# A nanobody against a Mucilaginibacter nucleotidyltransferase domain

A phenylalanine in a loop marks this site, which also offers aspartates, glutamates and hydrophobic side chains on helices. The target is a polymerase beta nucleotidyltransferase domain-containing protein from Mucilaginibacter, and the binder is a nanobody. All structures and effects described here come from computation, with none measured by experiment.

Target sequence: MQSIAKYQQLMLPVLKKYQIRRASIFGSVAKGYDTAESDVDLLIETEPGFTLFNLLQLEEEMATLLHKRVDLVEFDAIKQSIKEEVLQSAVVIL

Starting nanobody: DVQLQASGGGSVQAGGSLRLSCVASQNIDDFLSTGWYRQVPGSQRERVALIRYDRTEYAGSVEGRFTISRDNAKNSIYLQMNNLKPEDSAVYYCRAKGADVYWGQGTQVTVSS

Backbone model:
């Protein structure tokens, strides 16, 4: 939980810069078993017109900021087969 | 529980080719991404190739020489490695990302000059 608060504090200005409407951390960070080598997994809800180019730019900026790989997943891109598990573990940060 | 079984590593001379395979225990189309990473002793695992959003991404050092592909019917992802260089020597790991991240066992690739 301490790592979630740290990531949230660092990421919020960047998320707002890209006009992200909602964001949640999921995966190992959300479940509390992340390591120094773990990715930061982020579920996002975007405004209409948000492009894949915007997503990749945001990922790169986040990776530079956090010195870790950040995997962004748009809510509408979640495969139905894993959607429930992702949402159950997600911790809202924005 | 997801299991990944990697194979295809071995020793080759520089300029040679290898094909790595990774078989998943579930439908690979269900993952958010699938790909290959590699690690030399003393370094972090580095991304080599990735499929996500039905697009491919490559590390700059392998672009044009390596090709990632998948076969959903066989629940498999592949890495075709051509024009191998000694710098490509590493343990290669397949990785699948769903709600969690899953790693296969490493498979050693050794490229001699």
């Amino acid at each position: 939980m301490q790592s979630i608060a740290k990531y949230q504090q660092l990421m919020l200005p960047v998320l707002k810069k890209y006009q992200i409407r909602r964001a949640s951390i999921f995966g190992s960070v959300a479940k509390g078993y992340d390591t120094a080598e773990s990715d930061v997994d982020l579920l996002i809800e975007t405004e209409p017109g948000f492009t894949l180019f915007n997503l990749l730019q945001l990922e790169e900026e986040m990776a530079t900021l956090l010195h870790k790989r950040v995997d962004l997943v748009e809510f509408d891109a979640i495969k139905q087969s894993i959607k429930e598990e992702v949402l159950q573990s997600a911790v809202v940060i924005l | 529980d997801v299991q990944l079984q990697a194979s295809g590593g071995g020793s080759v001379q520089a300029g040679g080719s290898l094909r790595l395979s990774c078989v998943a225990s579930q439908n690979i189309d269900d993952f958010l991404s699938t790909g290959w990473y590699r690690q030399v002793p003393g370094s972090q695992r580095e991304r080599v190739a990735l499929i996500r959003y039905d697009r491919t991404e490559y590390a700059g050092s392998v672009e044009g020489r390596f090709t990632i592909s998948r076969d959903n019917a066989k629940n498999s992802i592949y890495l075709q490695m051509n024009n191998l260089k000694p710098e490509d020597s590493a343990v290669y790991y397949c990785r699948a990302k769903g709600a969690d991240v899953y790693w296969g066992q490493g498979t050693q690739v050794t490229v001699s000059s």

Numbering runs sequentially along each chain, without an antibody numbering scheme. Every change is made in the binder, and each design is compared with its parent, the best design so far.

## The charged positions of CDR2 and CDR3

Q: What does R52W do in CDR2?

A: It scores below the parent. The arginine forms a salt bridge with target E59, despite lying near the positive target R69. Tryptophan cannot keep that bridge, and the complex is no longer modelled with confidence.

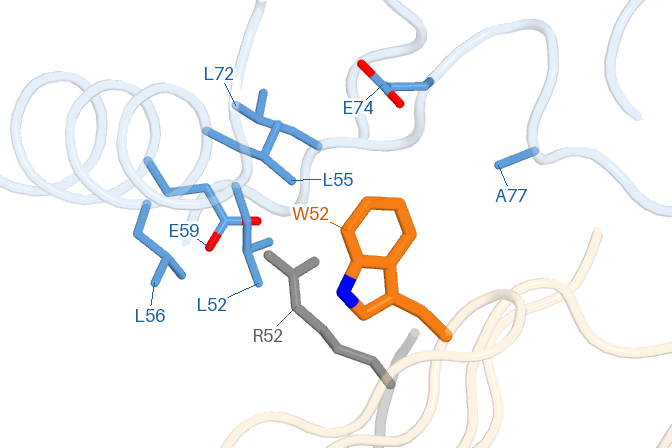
R52W near target L55, E59 and L72, with the old side chain gray, the new one orange and target residues blue. Only one of the repeated predictions is pictured each time, with dashes for its possible hydrogen bonds; the text counts only contacts that most of the models share.

Q: How does K97Y fare in CDR3?

A: This design is a poorer predicted binder. The lysine pairs with target D41 and D71 and packs against the latter. With tyrosine, no reliable pose emerges, suggesting that these aspartates favor a positive partner.

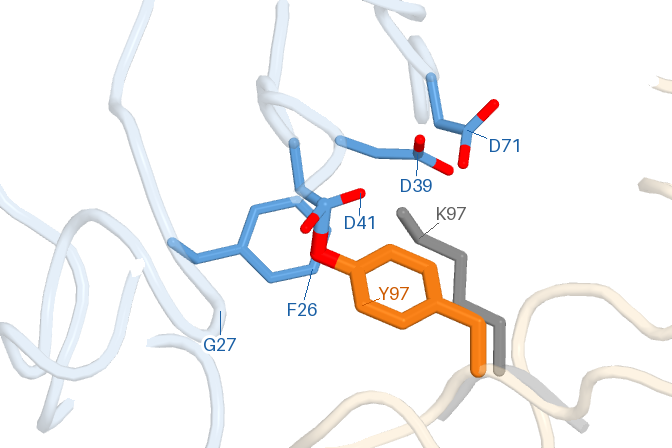
K97Y with target F26, D39, D41 and D71.

Q: What about R95T, also in CDR3?

A: It scores about level with the parent, which stays. The arginine's salt bridges to target D39 and D71 disappear, and threonine makes no lasting contact, while binder A99 gains packing on target V86. These bridges appear dispensable.

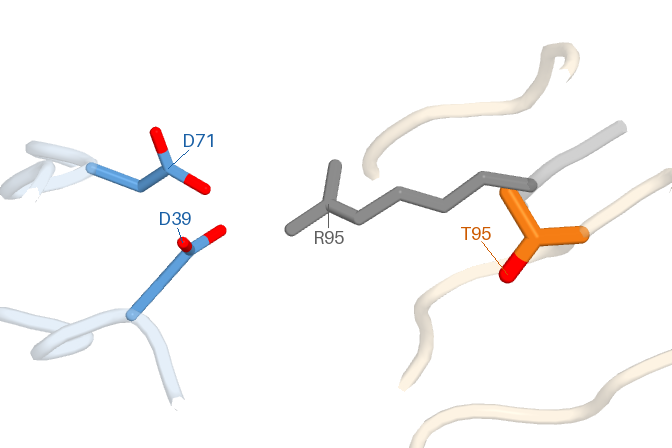
R95T with target D39 and D71.

Q: What follows from D100I in CDR3?

A: Predicted binding is essentially unchanged, and D100 stays. The aspartate has a salt bridge to target K31 and a hydrogen bond to target Y33, but sits near the negative target E85. Isoleucine simply packs on that lysine, so the lost attraction and the relieved repulsion may roughly cancel.

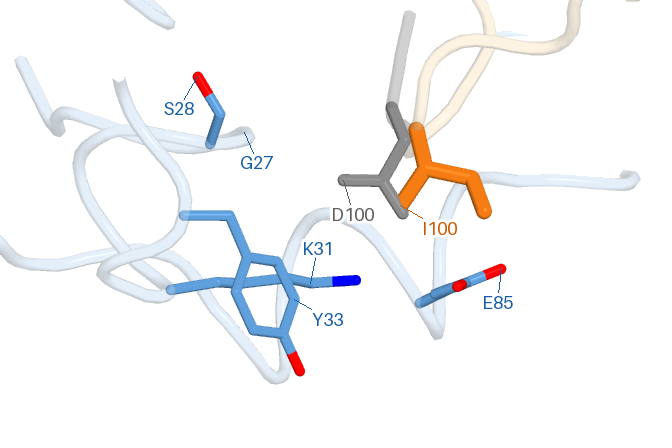
D100I with target K31, Y33 and E85.

## CDR2 and the loops around it

Q: What is the effect of Y53T in CDR2?

A: The design scores below the parent. Tyrosine packs on target L52 and L55 and hydrogen-bonds to the backbone of target L72. Threonine leaves the binder's placement uncertain, perhaps because it offers too little hydrophobic surface.

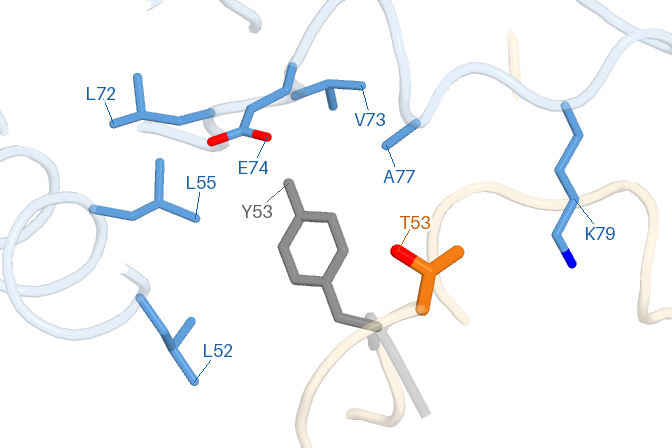
Y53T with target L52, L55, L72 and A77.

Q: How do R52V and D100M do together?

A: The pair makes a poorer predicted binder, with no dependable pose. Neither new side chain can keep the old salt bridge, to target E59 and K31 respectively. The earlier designs make losing R52 the likelier cause, but neither change is tested alone.

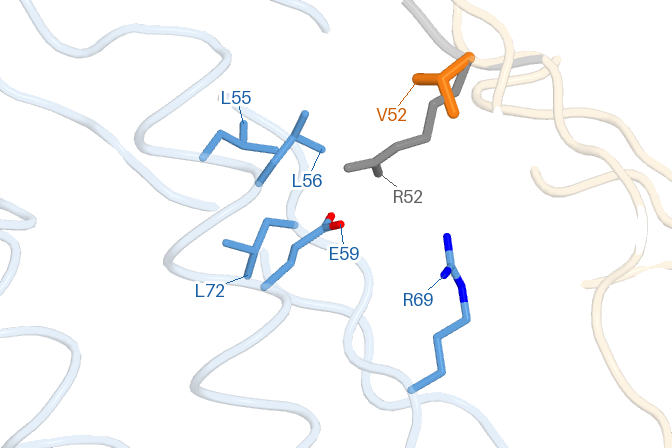
R52V, laid onto the parent's pose, with target E59, R69 and L72.

Q: What does L50V do in CDR2?

A: It scores much like the parent and is not kept. Leucine only grazes target R69, and the shorter valine has no consistent contact, so there seems little to lose.

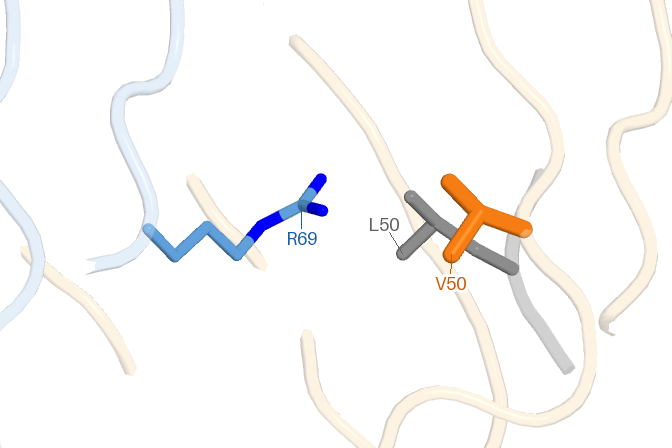
L50V with target R69.

Q: And A99I in CDR3?

A: This one falls below the parent. Alanine packs on target E85, whereas isoleucine yields no trustworthy arrangement of the complex. A larger, branched side chain may not fit here.

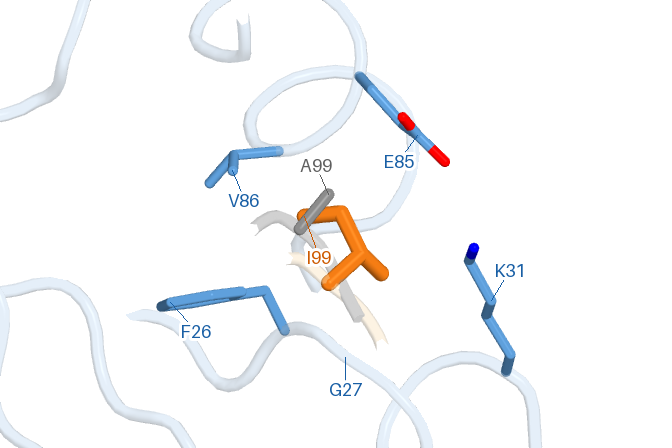
A99I with target F26, K31, E85 and V86.

Q: What happens with D30S in CDR1?

A: The design is neither a better nor a poorer predicted binder, and D30 remains. A hydrogen bond to target S81 gives way to glancing contacts with target K79, S81 and I82. That bond seems to contribute little.

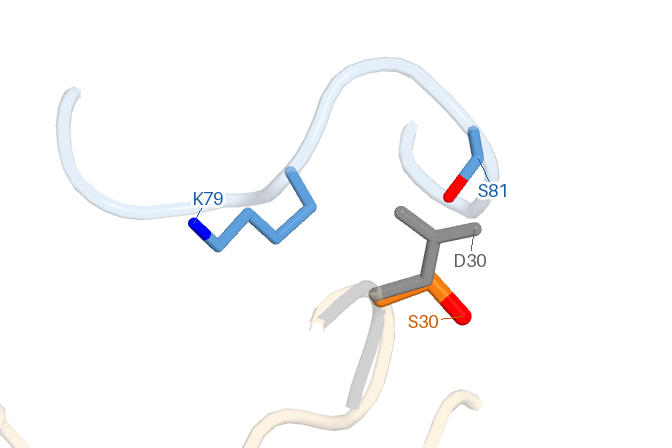
D30S with target K79 and S81.

Q: How does E57N fare in CDR2?

A: It scores below the parent. Glutamate only brushes target L56, yet with the shorter, neutral asparagine the pose becomes uncertain. So light a contact does not explain the result.

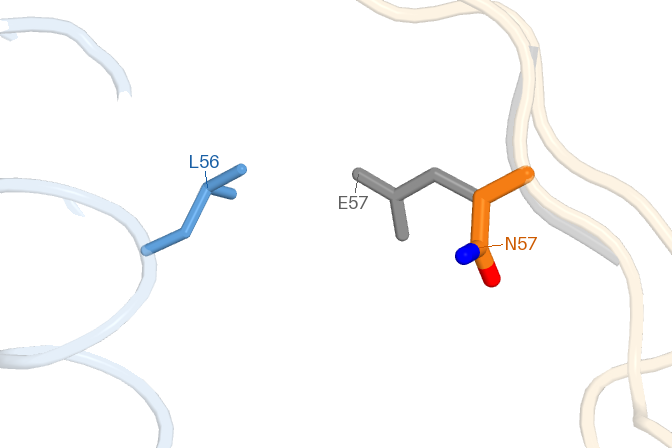
E57N, laid onto the parent's pose, with target L56.

Q: What comes of Y53I?

A: It scores above the parent and is carried forward. The pose shifts, and isoleucine packs on target A77 and I78 in place of tyrosine's contacts with target L52, L55 and L72. New salt bridges join binder D30 to target K79, binder R52 to target D71, and binder R55 to target E59. Threonine is also branched but polar, so isoleucine's larger hydrophobic surface may be what supports this seating.

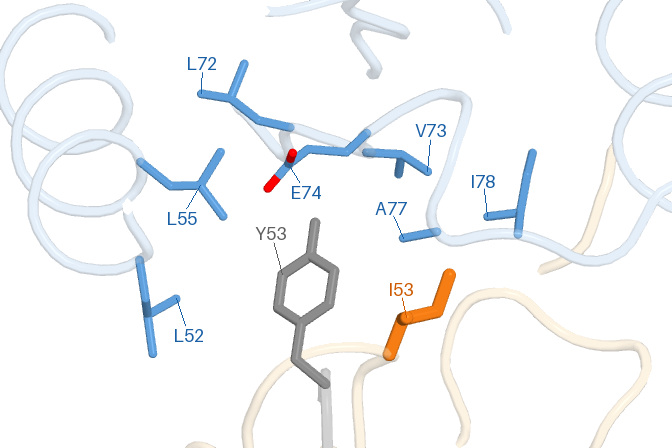
Y53I with target L52, L55, A77 and I78.

Q: What does L50M do?

A: It gives a poorer predicted binder. Leucine still scarcely reaches target R69, and with methionine the binder cannot be placed confidently. The contacts offer no explanation, though the shorter valine is tolerated in the earlier parent.

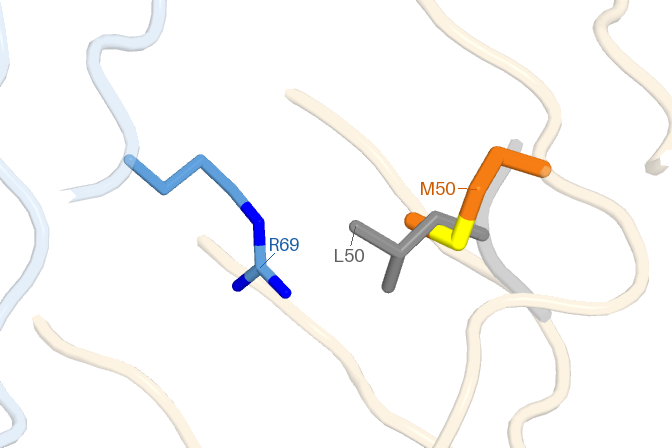
L50M with target R69.

## CDR3 and CDR2 at the acidic residues

Q: What is the effect of G98K in CDR3?

A: The design is a better predicted binder and becomes the parent. Glycine makes only faint contact with target F26 and I82, while lysine packs on target E85. Binder A99 loses its packing there, and binder K97 loses a bridge to target D39. A long, positive side chain beside the glutamate plausibly outweighs those losses.

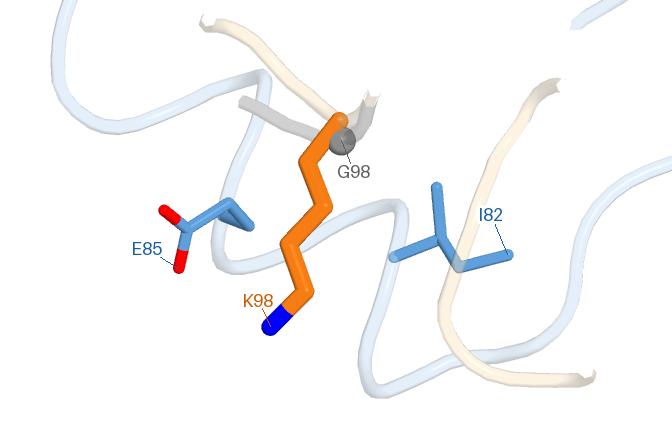
G98K with target I82 and E85.

Q: How does D54R fare in CDR2?

A: It scores above the parent and is kept. Aspartate places a negative charge near target E74. Arginine forms a salt bridge with that glutamate and packs on both it and target L52. Turning repulsion into attraction, with added packing, probably accounts for the gain.

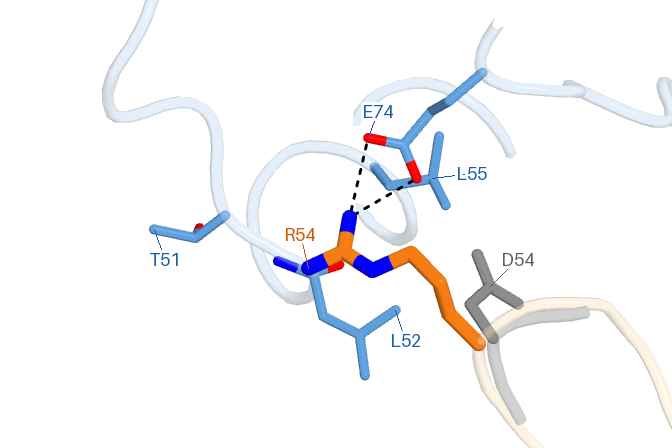
D54R with target L52, L55 and E74.

Q: What happens with K97P?

A: The design scores far below the parent. The salt bridges to target D41 and D71 vanish, and proline only skims target F26 and D71. The pose shifts: binder L32, S33 and Y37 find new contacts, but binder R54 and R55 lose their packing on target L52, E74 and L56. As with tyrosine, the missing charge is a likely cause, and proline may also distort the loop.

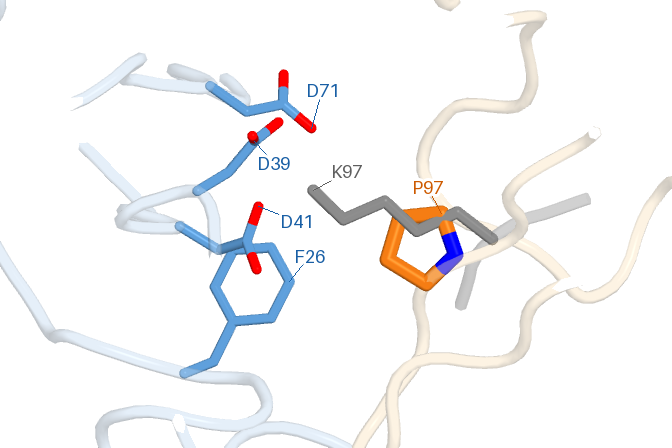
K97P with target F26, D41 and D71.

Q: What about R54G together with K98G?

A: The result is a poorer predicted binder. Position 54 loses its packing on target L52 and its bridge to target E74, and position 98 trades packing on target E85 for a slight touch of target F26. Binder K97 regains target D39 and binder A99 packs on target E85 and V86, apparently without compensating. The loss cannot be divided between the changes.

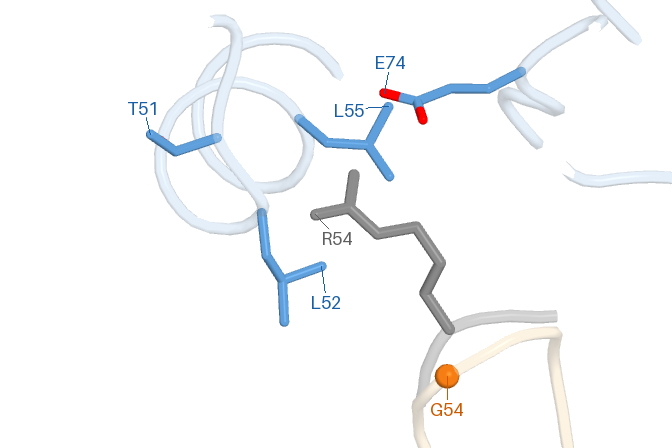
R54G with target L52, L55 and E74.

## CDR1 and CDR2 along the helices

Q: How do F31W in CDR1 and R55Y in CDR2 do together?

A: They score above the parent, and both are carried forward. Tryptophan, like phenylalanine, only grazes target I82. R55 packs on target L56 and pairs with target E59; tyrosine keeps the packing, adds target L52 and hydrogen-bonds to the glutamate. Binder D30, R52 and K98 gain packing on target K79, D71 and I82 respectively, while binder K97 loses its bridge to target D71. A ring with a hydroxyl seems suited to leucines beside an acid, but neither change can be credited alone.

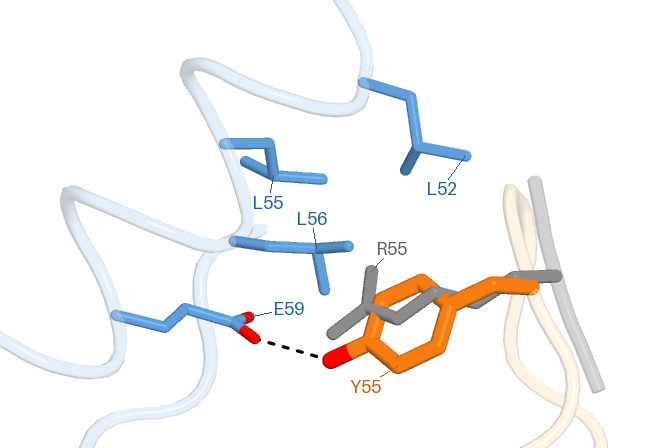
R55Y with target L52, L56 and E59.

Q: What does I53M do?

A: It scores below the parent. Isoleucine packs on target I78, methionine reaches both target A77 and I78, and binder K97 recovers its bridge to target D71. The contacts do not explain the drop, although flexible methionine may pay more to be held in place.

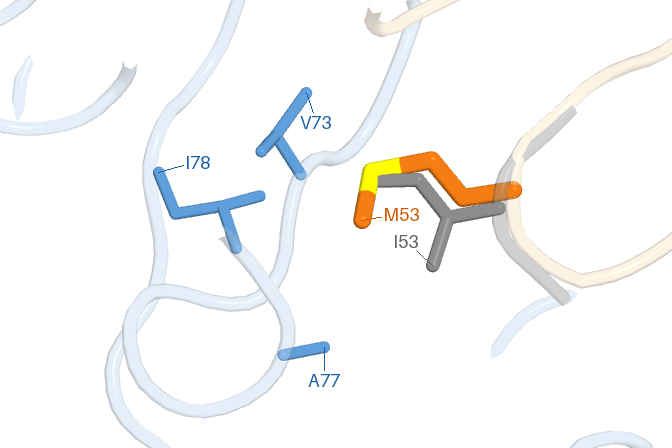
I53M with target V73, A77 and I78.

Q: What follows from D30G with R95K?

A: The design scores about the same as the parent, which stays. Packing on target K79 dwindles to light contact with target K79 and I82, and position 95 goes from grazing target D39 to no stable contact. Binder D29 gains a backbone hydrogen bond to target K79, and binder L32 packs on target I78, possibly offsetting the losses.

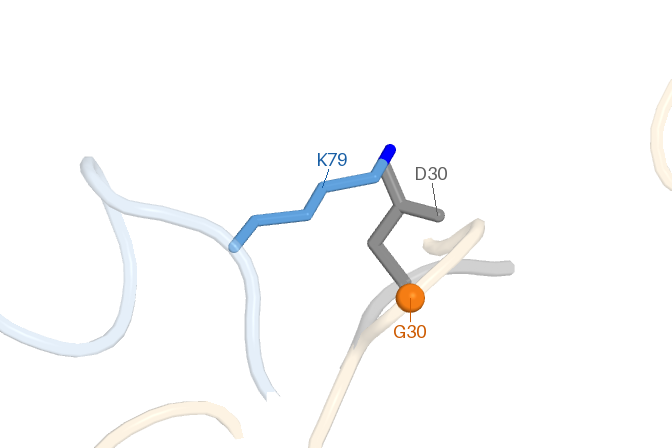
D30G with target K79.

## The interface as a whole

The best design carries F31W, Y53I, D54R, R55Y and G98K. It is a far better predicted binder than the start, and its interface is modelled with confidence.

Final nanobody: DVQLQASGGGSVQAGGSLRLSCVASQNIDDWLSTGWYRQVPGSQRERVALIRIRYTEYAGSVEGRFTISRDNAKNSIYLQMNNLKPEDSAVYYCRAKKADVYWGQGTQVTVSS

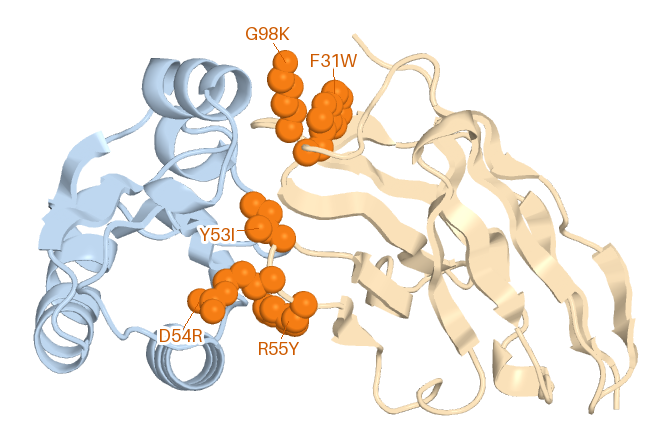
The final complex, with the target pale blue, the binder pale orange and the side chains that differ from the start as orange spheres.

The predictions favor positive side chains facing the target's acids. In the final model, binder R52 pairs with target E59 and D71, binder R54 with target E74, binder K97 with target D41, and binder K98 with target E85. Binder E57 supplies the reverse pairing, with target R69.

Between these charges, the models favor well-fitted hydrophobic groups. Isoleucine is the best residue tried at binder 53, against target I78. Binder Y55, introduced together with W31, covers target L52 and L56, and binder L32, never varied, rests on target F26, V73 and I82. Small binder A99 fits against target E85 and V86.

Binder positions 30, 95 and 100 appear more tolerant. The predictions argue against removing the charge at binder 52, 57 or 97, above all with proline at 97. They also disfavor aspartate at 54, isoleucine at 99, threonine at 53, and methionine at 50 or 53.